The binder covered a surface of the bacterial antitoxin SocA-like Panacea domain-containing protein that was built from both helices and loops. Exposed aromatic and aliphatic side chains lay there among charges of both signs. The starting design was a helical minibinder of 86 residues.

Target sequence: MFAPGAQDASNLLADYLLAETRERGEVITPLKLQKLMFYADAWHLALHDVDITQEKFKAWVHGPVLISQYHRFKEYRWMPITKEVVRPEVEEALKLHLDEIIDIFGSESAVALERMTHKETPWLEARGDLPADEVCENYISKATTKQFYRDLAKDN

Starting binder sequence: MSNSEEELSKEELEEIKNRFLEKGKVSEDQLLFVFEAGANSPNPKFYEDFAIGLLEAYAEGKLKLDDDEVSLIKDFLAFLKKKAKQ

The two are predicted to dock like this:
């Protein structure tokens, strides 16, 4: 096994989420995959002090996006991803985390997940004063993400 | 509440269209978002009207669309028509 780079970890994250949601019989589109990846990484960082991928999310109009995974799946457009992937083997702690993310967010629509990200500091901070429909290539701060979801966890 | 949070309203669709018209152009990212919302919507007519409205604006010179954007919008309309038949 090669030492993972940022994109190797992003591929692992995407492939796990895609394979596992399919195993559960859920439909997953490129946009929904992006939201699940964001919440998986964000909550892992908040709860375990380390991100799953070192790749940063960009604050696109419709929520956080990992560019490497955008390019992998953009051909599916608004439709279910049908690309065959093998569910990667991951350590038990990471498996439990990712399965919990799917349990919590996996049944939500892309619209609902976008609305969630649009109300939360990580995406909003990266957008700054840009209008909501303005194209944006700014990166979402991992430090802000970690603090926001740690605070959210303490309030609940 | 989960239904209202899981799809776009007619008013939200009109707002998106109006912003495209104000800018004179669309973005593929925004089109894909709307089309995904529409693909499983109980109100496909709203999304059909949105897509037709964009093509009409393009034909009238009020909106610029490149070939890929035109194709994407037409593919979505074909998708909705096919889904309506089953």
């Amino acid at each position: 096994m090669f030492a993972p780079g940022a994109q190797d970890a992003s591929n692992l994250l995407a492939d796990y989420l895609l394979a596992e949601t399919r195993e559960r019989g859920e439909v997953i589109t490129p946009l929904k995959l992006q939201k699940l990846m964001f919440y998986a990484d964000a909550w892992h960082l908040a709860l375990h002090d380390v991100d799953i991928t070192q790749e940063k999310f960009k604050a696109w109009v419709h929520g956080p996006v990992l560019i490497s995974q955008y390019h992998r799946f953009k051909e599916y457009r608004w439709m279910p991803i049908t690309k065959e992937v093998v569910r990667p083997e991951v350590e038990e702690a990471l498996k439990l985390h990712l399965d919990e993310i799917i349990d919590i967010f996996g049944s939500e629509s892309a619209v609902a997940l976008e609305r969630m990200t649009h109300k939360e500091t990580p995406w909003l901070e990266a957008r700054g004063d840009l209008p909501a429909d303005e194209v944006c290539e700014n990166y979402i701060s991992k430090a802000t993400t970690k603090q926001f979801y740690r605070d959210l966890a303490k309030d609940n | 509440m989960s239904n209202s949070e899981e799809e776009l309203s007619k008013e939200e669709l009109e707002e998106i269209k109006n912003r495209f018209l104000e800018k004179g152009k669309v973005s593929e990212d925004q089109l894909l978002f709307v089309f995904e919302a529409g693909a499983n919507s109980p109100n496909p007519k709203f999304y059909e009207d949105f897509a037709i409205g964009l093509l009409e604006a393009y034909a009238e010179g009020k909106l610029k669309l490149d070939d890929d954007e035109v194709s994407l919008i037409k593919d979505f309309l074909a998708f909705l028509k096919k889904k309506a038949k089953q």

All structures and binding effects described here were computed, and none was measured experimentally. Each variant was made from, and compared with, the parent, meaning the highest-ranked design up to that point.

## Variant 1: positions 12, 19 and 36

Replacing Glu12 with Arg, Arg19 with Trp and Glu36 with Lys ranked far lower, with no reliable model of the complex. In the parent, helix 1 residues Glu12 and Arg19 formed salt bridges with target Arg115 and Asp133, respectively, while Glu36 in helix 2 hydrogen-bonded to target Thr29. Two charge reversals and a charge removal probably spoiled this complementarity, though their shares could not be separated.

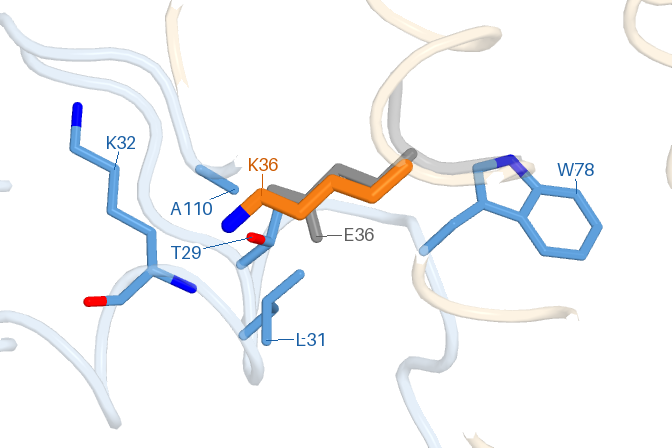
Glu36 to Lys, superimposed on the parent's pose near target Thr29, Leu31 and Trp78, with the old side chain gray, the new one orange and target residues blue. These views use one predicted model apiece and draw its polar contacts as dashes; a bond that most other predictions lack is treated as absent in the text.

## Variant 2: position 33

Phe33 to His, in helix 2, was predicted to be deleterious. The phenyl ring had rested against target Leu31, His62, Val111 and Glu114. Histidine hydrogen-bonded to Glu114 but lost Leu31, suggesting that a polar contact could not repay the loss of hydrophobic packing.

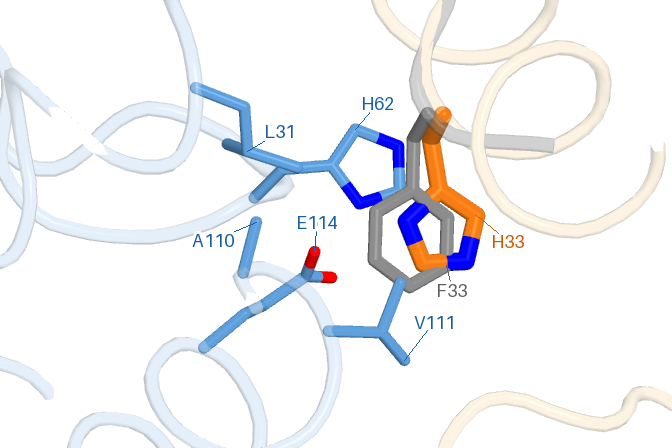
Phe33 to His, with target Leu31, His62, Val111 and Glu114.

## Variant 3: position 75

Asp75 to Arg, in helix 4, ranked worse. A salt bridge with target Arg77 gave way to two positive charges side by side. Binder Glu28 paired with Arg77 instead, but apparently could not compensate.

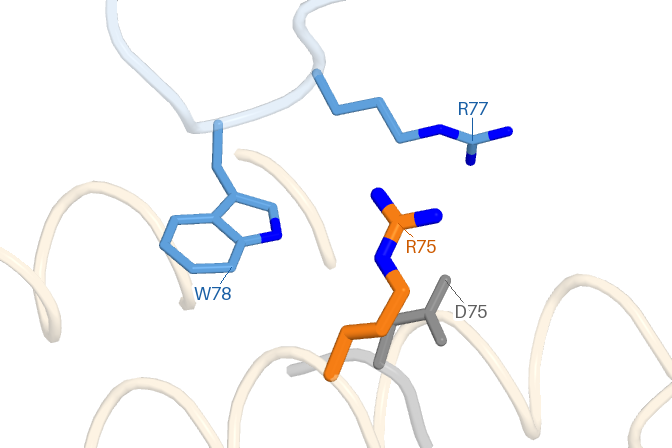
Asp75 to Arg, beside target Arg77 and Trp78.

## Variant 4: position 79

Phe79 to Gly, also in helix 4, was predicted to be neutral, and the parent was retained. The ring's contact with target Trp78 disappeared, while binder Leu32 picked one up. With binder Phe35, Leu72 and Phe76 also surrounding that tryptophan, Phe79 may have been redundant.

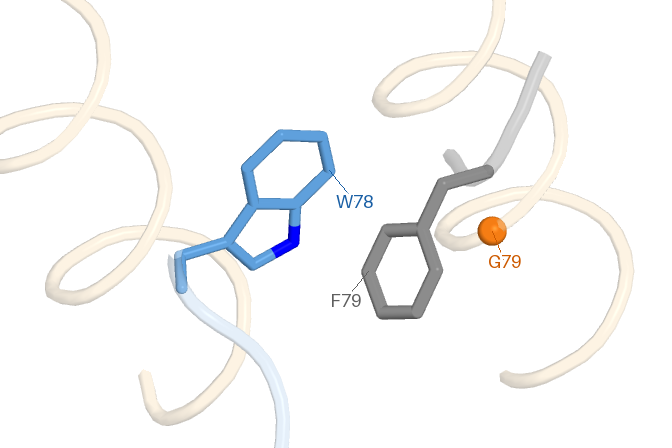
Phe79 to Gly, next to target Trp78.

## Variant 5: position 5

Glu5 to Asn, in the N-terminal loop, ranked level with the parent and was not kept. Its backbone still hydrogen-bonded to target Arg115, although the bond to the backbone of target Ala112 was lost. Main-chain contacts like these plausibly depended little on the side chain.

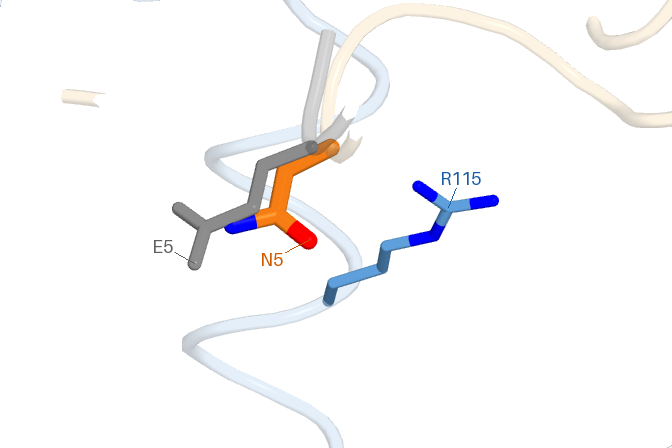
Glu5 to Asn, near target Arg115.

## Variant 6: positions 33, 36 and 72

Together, Phe33 to Ile, Glu36 to Phe and Leu72 to Tyr were predicted to be strongly deleterious, and the binder could not be placed with confidence. The replacements removed the ring at 33 and the hydrogen-bond acceptor for target Thr29. They also enlarged a helix 4 residue that had lain against target Arg77 and Trp78. Any of these could have disturbed the fit.

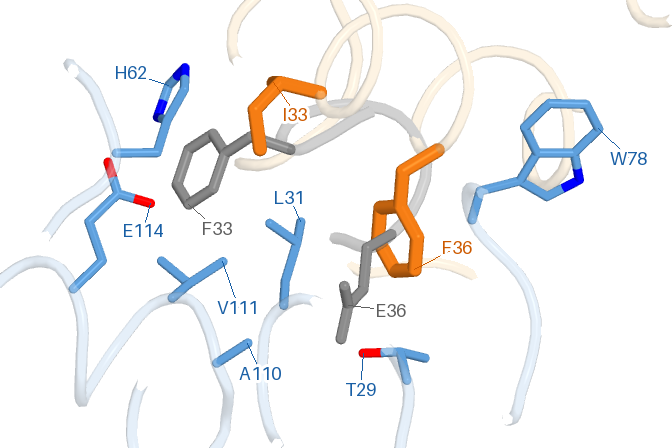
Glu36 to Phe and Phe33 to Ile, among target Thr29, Leu31, His62, Trp78 and Val111.

## Variant 7: position 29

Asp29 to Glu, in helix 2, ranked higher and became the parent. The aspartate had only grazed the target loop of Trp60, Val61 and His62. Glutamate lay against that loop and hydrogen-bonded to the backbone of Val61 and His62. The extra methylene apparently brought the carboxylate within reach of the main chain.

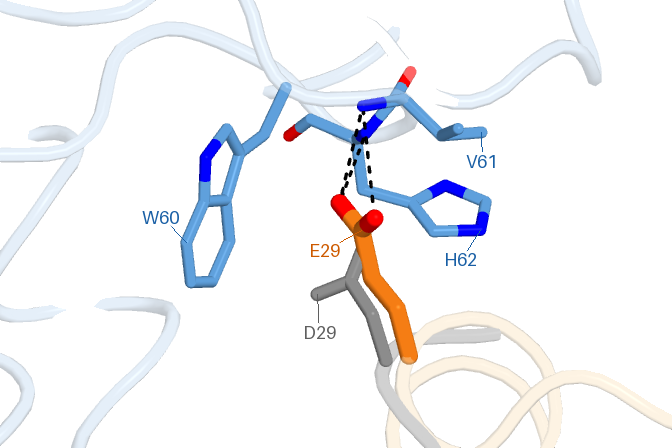
Asp29 to Glu, with target Trp60, Val61 and His62.

## Variant 8: positions 6, 7 and 19

The combination of Glu6 to Lys, Glu7 to Ile and Arg19 to Ser ranked lower. In the N-terminal loop, Lys6 removed an acid from beside target Glu108, and the backbones of Lys6 and Ile7 bonded to target Ser109 and Arg115, respectively. Ser19, however, offered target Asp133 only a hydrogen bond in place of a salt bridge, and binder Gln30 lost its bond to target His62. The missing ion pair was a plausible cost, though it was not tested alone.

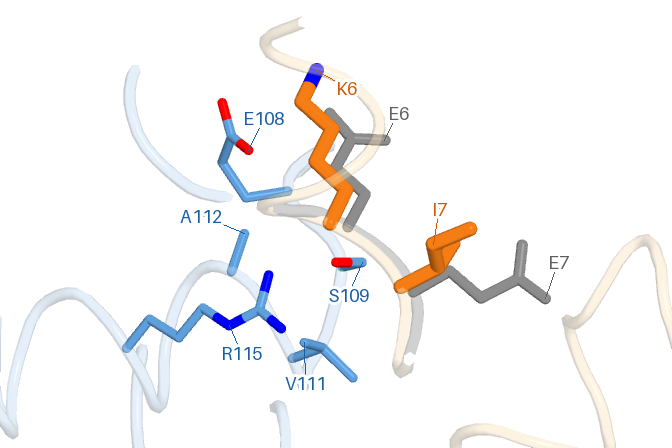
Glu6 to Lys and Glu7 to Ile, near target Glu108, Ser109, Val111 and Arg115.

## Variant 9: positions 7, 36 and 69

Glu7 to Ile, Glu36 to Asp and Glu69 to Gln were predicted to be beneficial, and all were carried forward. Ile7 settled against target Ser109 and Val111, giving the loop a nonpolar contact where glutamate had made little. The shorter Asp36 kept target Thr29 and Leu31 but no longer reached Trp78. Position 69, in helix 4, stayed off the interface.

Elsewhere, binder Lys23 paired with target Glu134, and binder Gln30 traded target His62 for the backbone of Asp133. No single replacement could be given the credit.

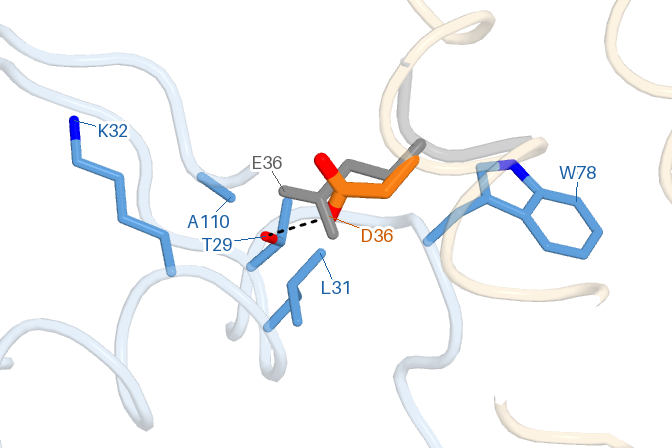
Glu36 to Asp, with target Thr29, Leu31 and Trp78.

## Variant 10: positions 8, 12 and 39

With Leu8 to Pro, Glu12 to Asp and Ala39 to Arg, the design ranked far worse and had no dependable binding geometry. Proline may have constrained the loop near target Val111, and aspartate may have been too short to reach target Arg115. Arginine also added bulk and charge to helix 2 where alanine had just brushed target Trp78.

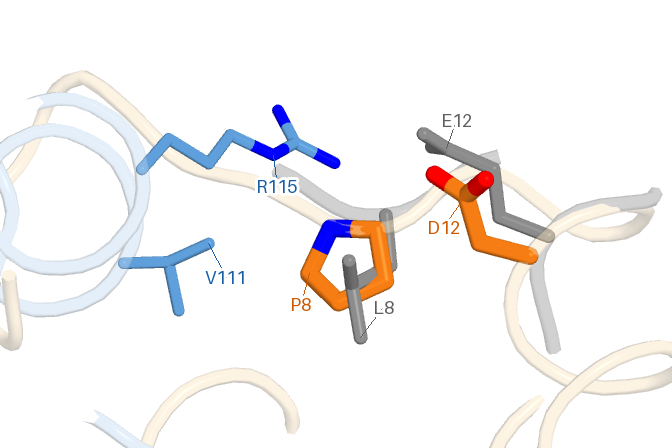
Glu12 to Asp and Leu8 to Pro, superimposed on the parent's pose near target Val111 and Arg115.

## Variant 11: positions 12, 33 and 37

Glu12 to Met, Phe33 to Leu and Ala37 to Asn ranked much lower. Leu33 still filled the site formed by target Leu31, His62, Val111 and Glu114, and Asn37 in helix 2 moved closer to Val111. But Met12 hardly met target Arg115, and binder Arg19 lost its salt bridge to target Asp133. The loss of these helix 1 ion pairs seemed the likeliest explanation.

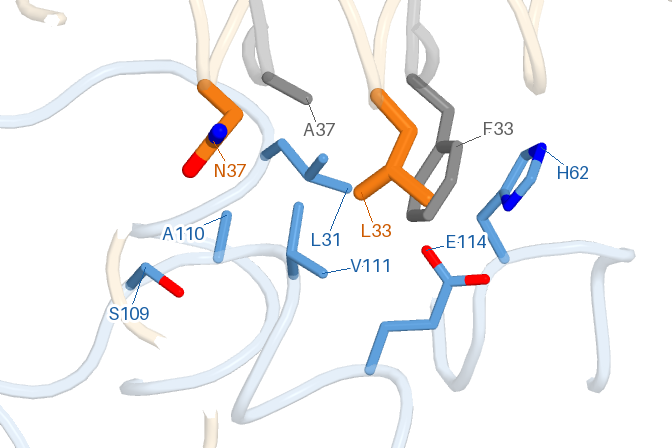
Phe33 to Leu and Ala37 to Asn, with target Leu31, His62, Val111 and Glu114.

## Variant 12: positions 19, 35 and 76

A variant carrying Arg19 to Tyr, Phe35 to Met and Phe76 to His ranked far below the parent, and its placement was uncertain. Tyrosine could not supply a countercharge for target Asp133. The phenylalanines, from helices 2 and 4, had both contacted target Trp78, so a flexible chain and a more polar ring probably covered it less well.

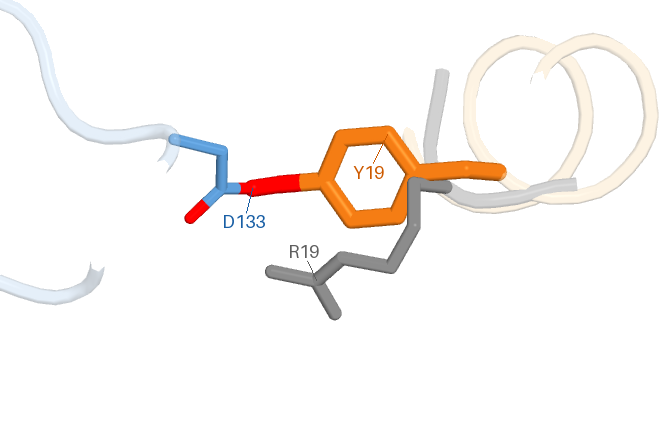
Arg19 to Tyr, near target Asp133.

## Variant 13: positions 28, 72 and 79

Glu28 to Arg, Leu72 to Trp and Phe79 to Val were predicted to be highly deleterious, leaving no trustworthy complex. Glu28, in helix 2, had been only marginally in contact with target Tyr70, and Phe79 had proved dispensable in an earlier parent. That cast suspicion on the bulky Trp72 crowding target Arg77 and Trp78, although Arg28 might also have repelled Arg77.

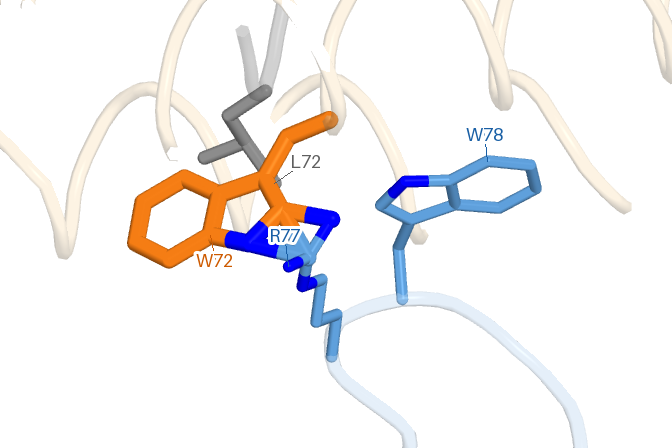
Leu72 to Trp, beside target Arg77 and Trp78.

## Variant 14: positions 28, 35 and 76

Changing Glu28 to Met, Phe35 to Val and Phe76 to Trp ranked much worse, again without a well-defined complex. Besides removing a peripheral charge, this shrank one partner of target Trp78 and enlarged another. All the new residues were hydrophobic, hinting that shape mattered here as well as nonpolar character.

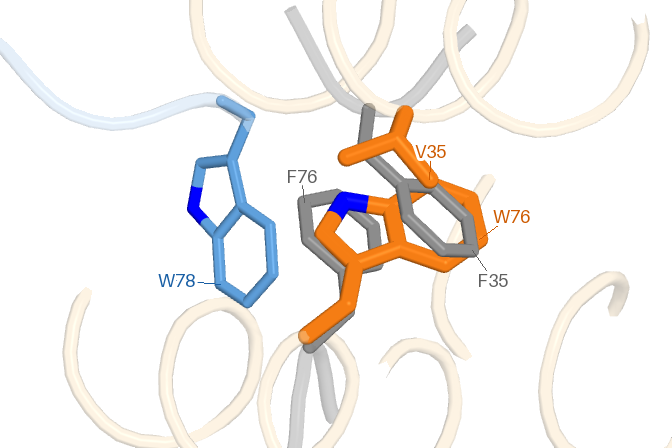
Phe35 to Val and Phe76 to Trp, around target Trp78.

## Variant 15: positions 6, 14 and 71

Glu6 to Lys, Glu14 to Asp and Ser71 to Lys ranked better, giving a new parent. Only Lys6 engaged the target, bonding through its backbone to Ser109, and its charge may have suited nearby Glu108. Positions 14 and 71, in helices 1 and 4, made no lasting contact before or after.

The N-terminal loop also rearranged. Binder Met1 met target Met116, Glu5 regained its backbone bond to target Arg115, and Leu8 took over from Ile7 against target Val111. With Lys6 and Ile7 now both in an improved design, Ser19 looked the more likely liability in variant 8.

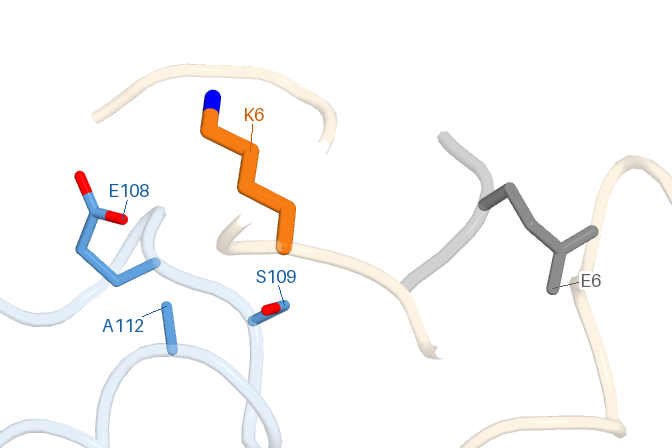
Glu6 to Lys, with the old binder superimposed on the new pose near target Glu108, Ser109 and Ala112.

## Variant 16: positions 7, 12 and 19

Ile7 to Val, Glu12 to Phe and Arg19 to His were predicted to be strongly deleterious. Positions 7 and 12 both lost hold of target Arg115, while His19 touched and hydrogen-bonded to target Asp133 without forming a salt bridge. Binder Met1 and Lys6 let go as well. Every variant that altered Glu12 or Arg19 had ranked lower, though always alongside other replacements.

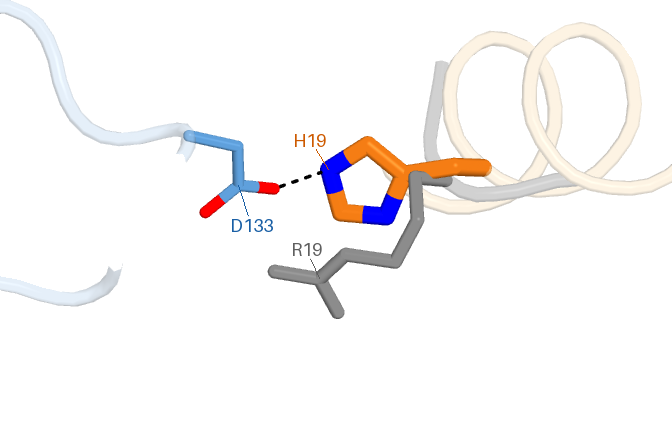
Arg19 to His, next to target Asp133.

## The final design

Variant 15 was the best design overall, ranking far higher than the start with a confidently predicted interface. It carried Glu6 to Lys, Glu7 to Ile, Glu14 to Asp, Asp29 to Glu, Glu36 to Asp, Glu69 to Gln and Ser71 to Lys.

Final binder sequence: MSNSEKILSKEELDEIKNRFLEKGKVSEEQLLFVFDAGANSPNPKFYEDFAIGLLEAYAEGKLKLDDDQVKLIKDFLAFLKKKAKQ

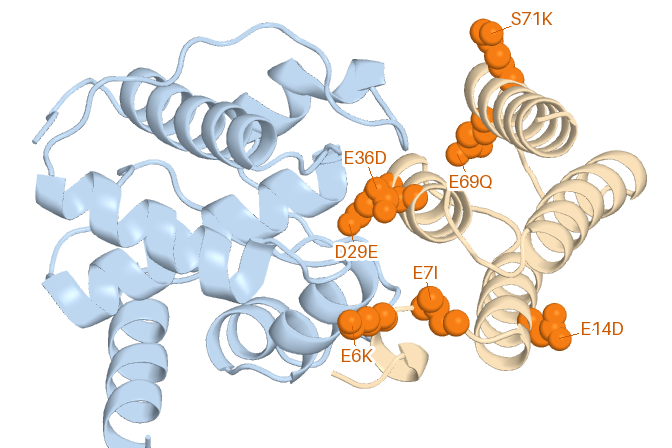
The whole final complex, with the target pale blue, the binder pale orange and side chains that differ from the start as orange spheres.

## What the target wanted

The clearest preferences in the predictions came from single replacements. They favored a glutamate at binder position 29, long enough to reach the backbone of target Val61 and His62. They also favored phenylalanine over histidine at 33, against target Leu31 and Val111, and an acid over arginine at 75, facing target Arg77.

Less directly, they favored Glu12 opposite target Arg115, Arg19 opposite target Asp133 and an acid at 36 beside target Thr29. Binder Phe35, Leu72 and Phe76 appeared best left in place around target Trp78, whereas position 79 tolerated glycine. The N-terminal loop relied largely on backbone hydrogen bonds and accommodated Lys6 and Ile7. The changes to avoid, on these predictions, were reversing or removing the charges at 12, 19 and 75, putting a polar ring at 33, and resizing the closely fitted side chains around target Trp78.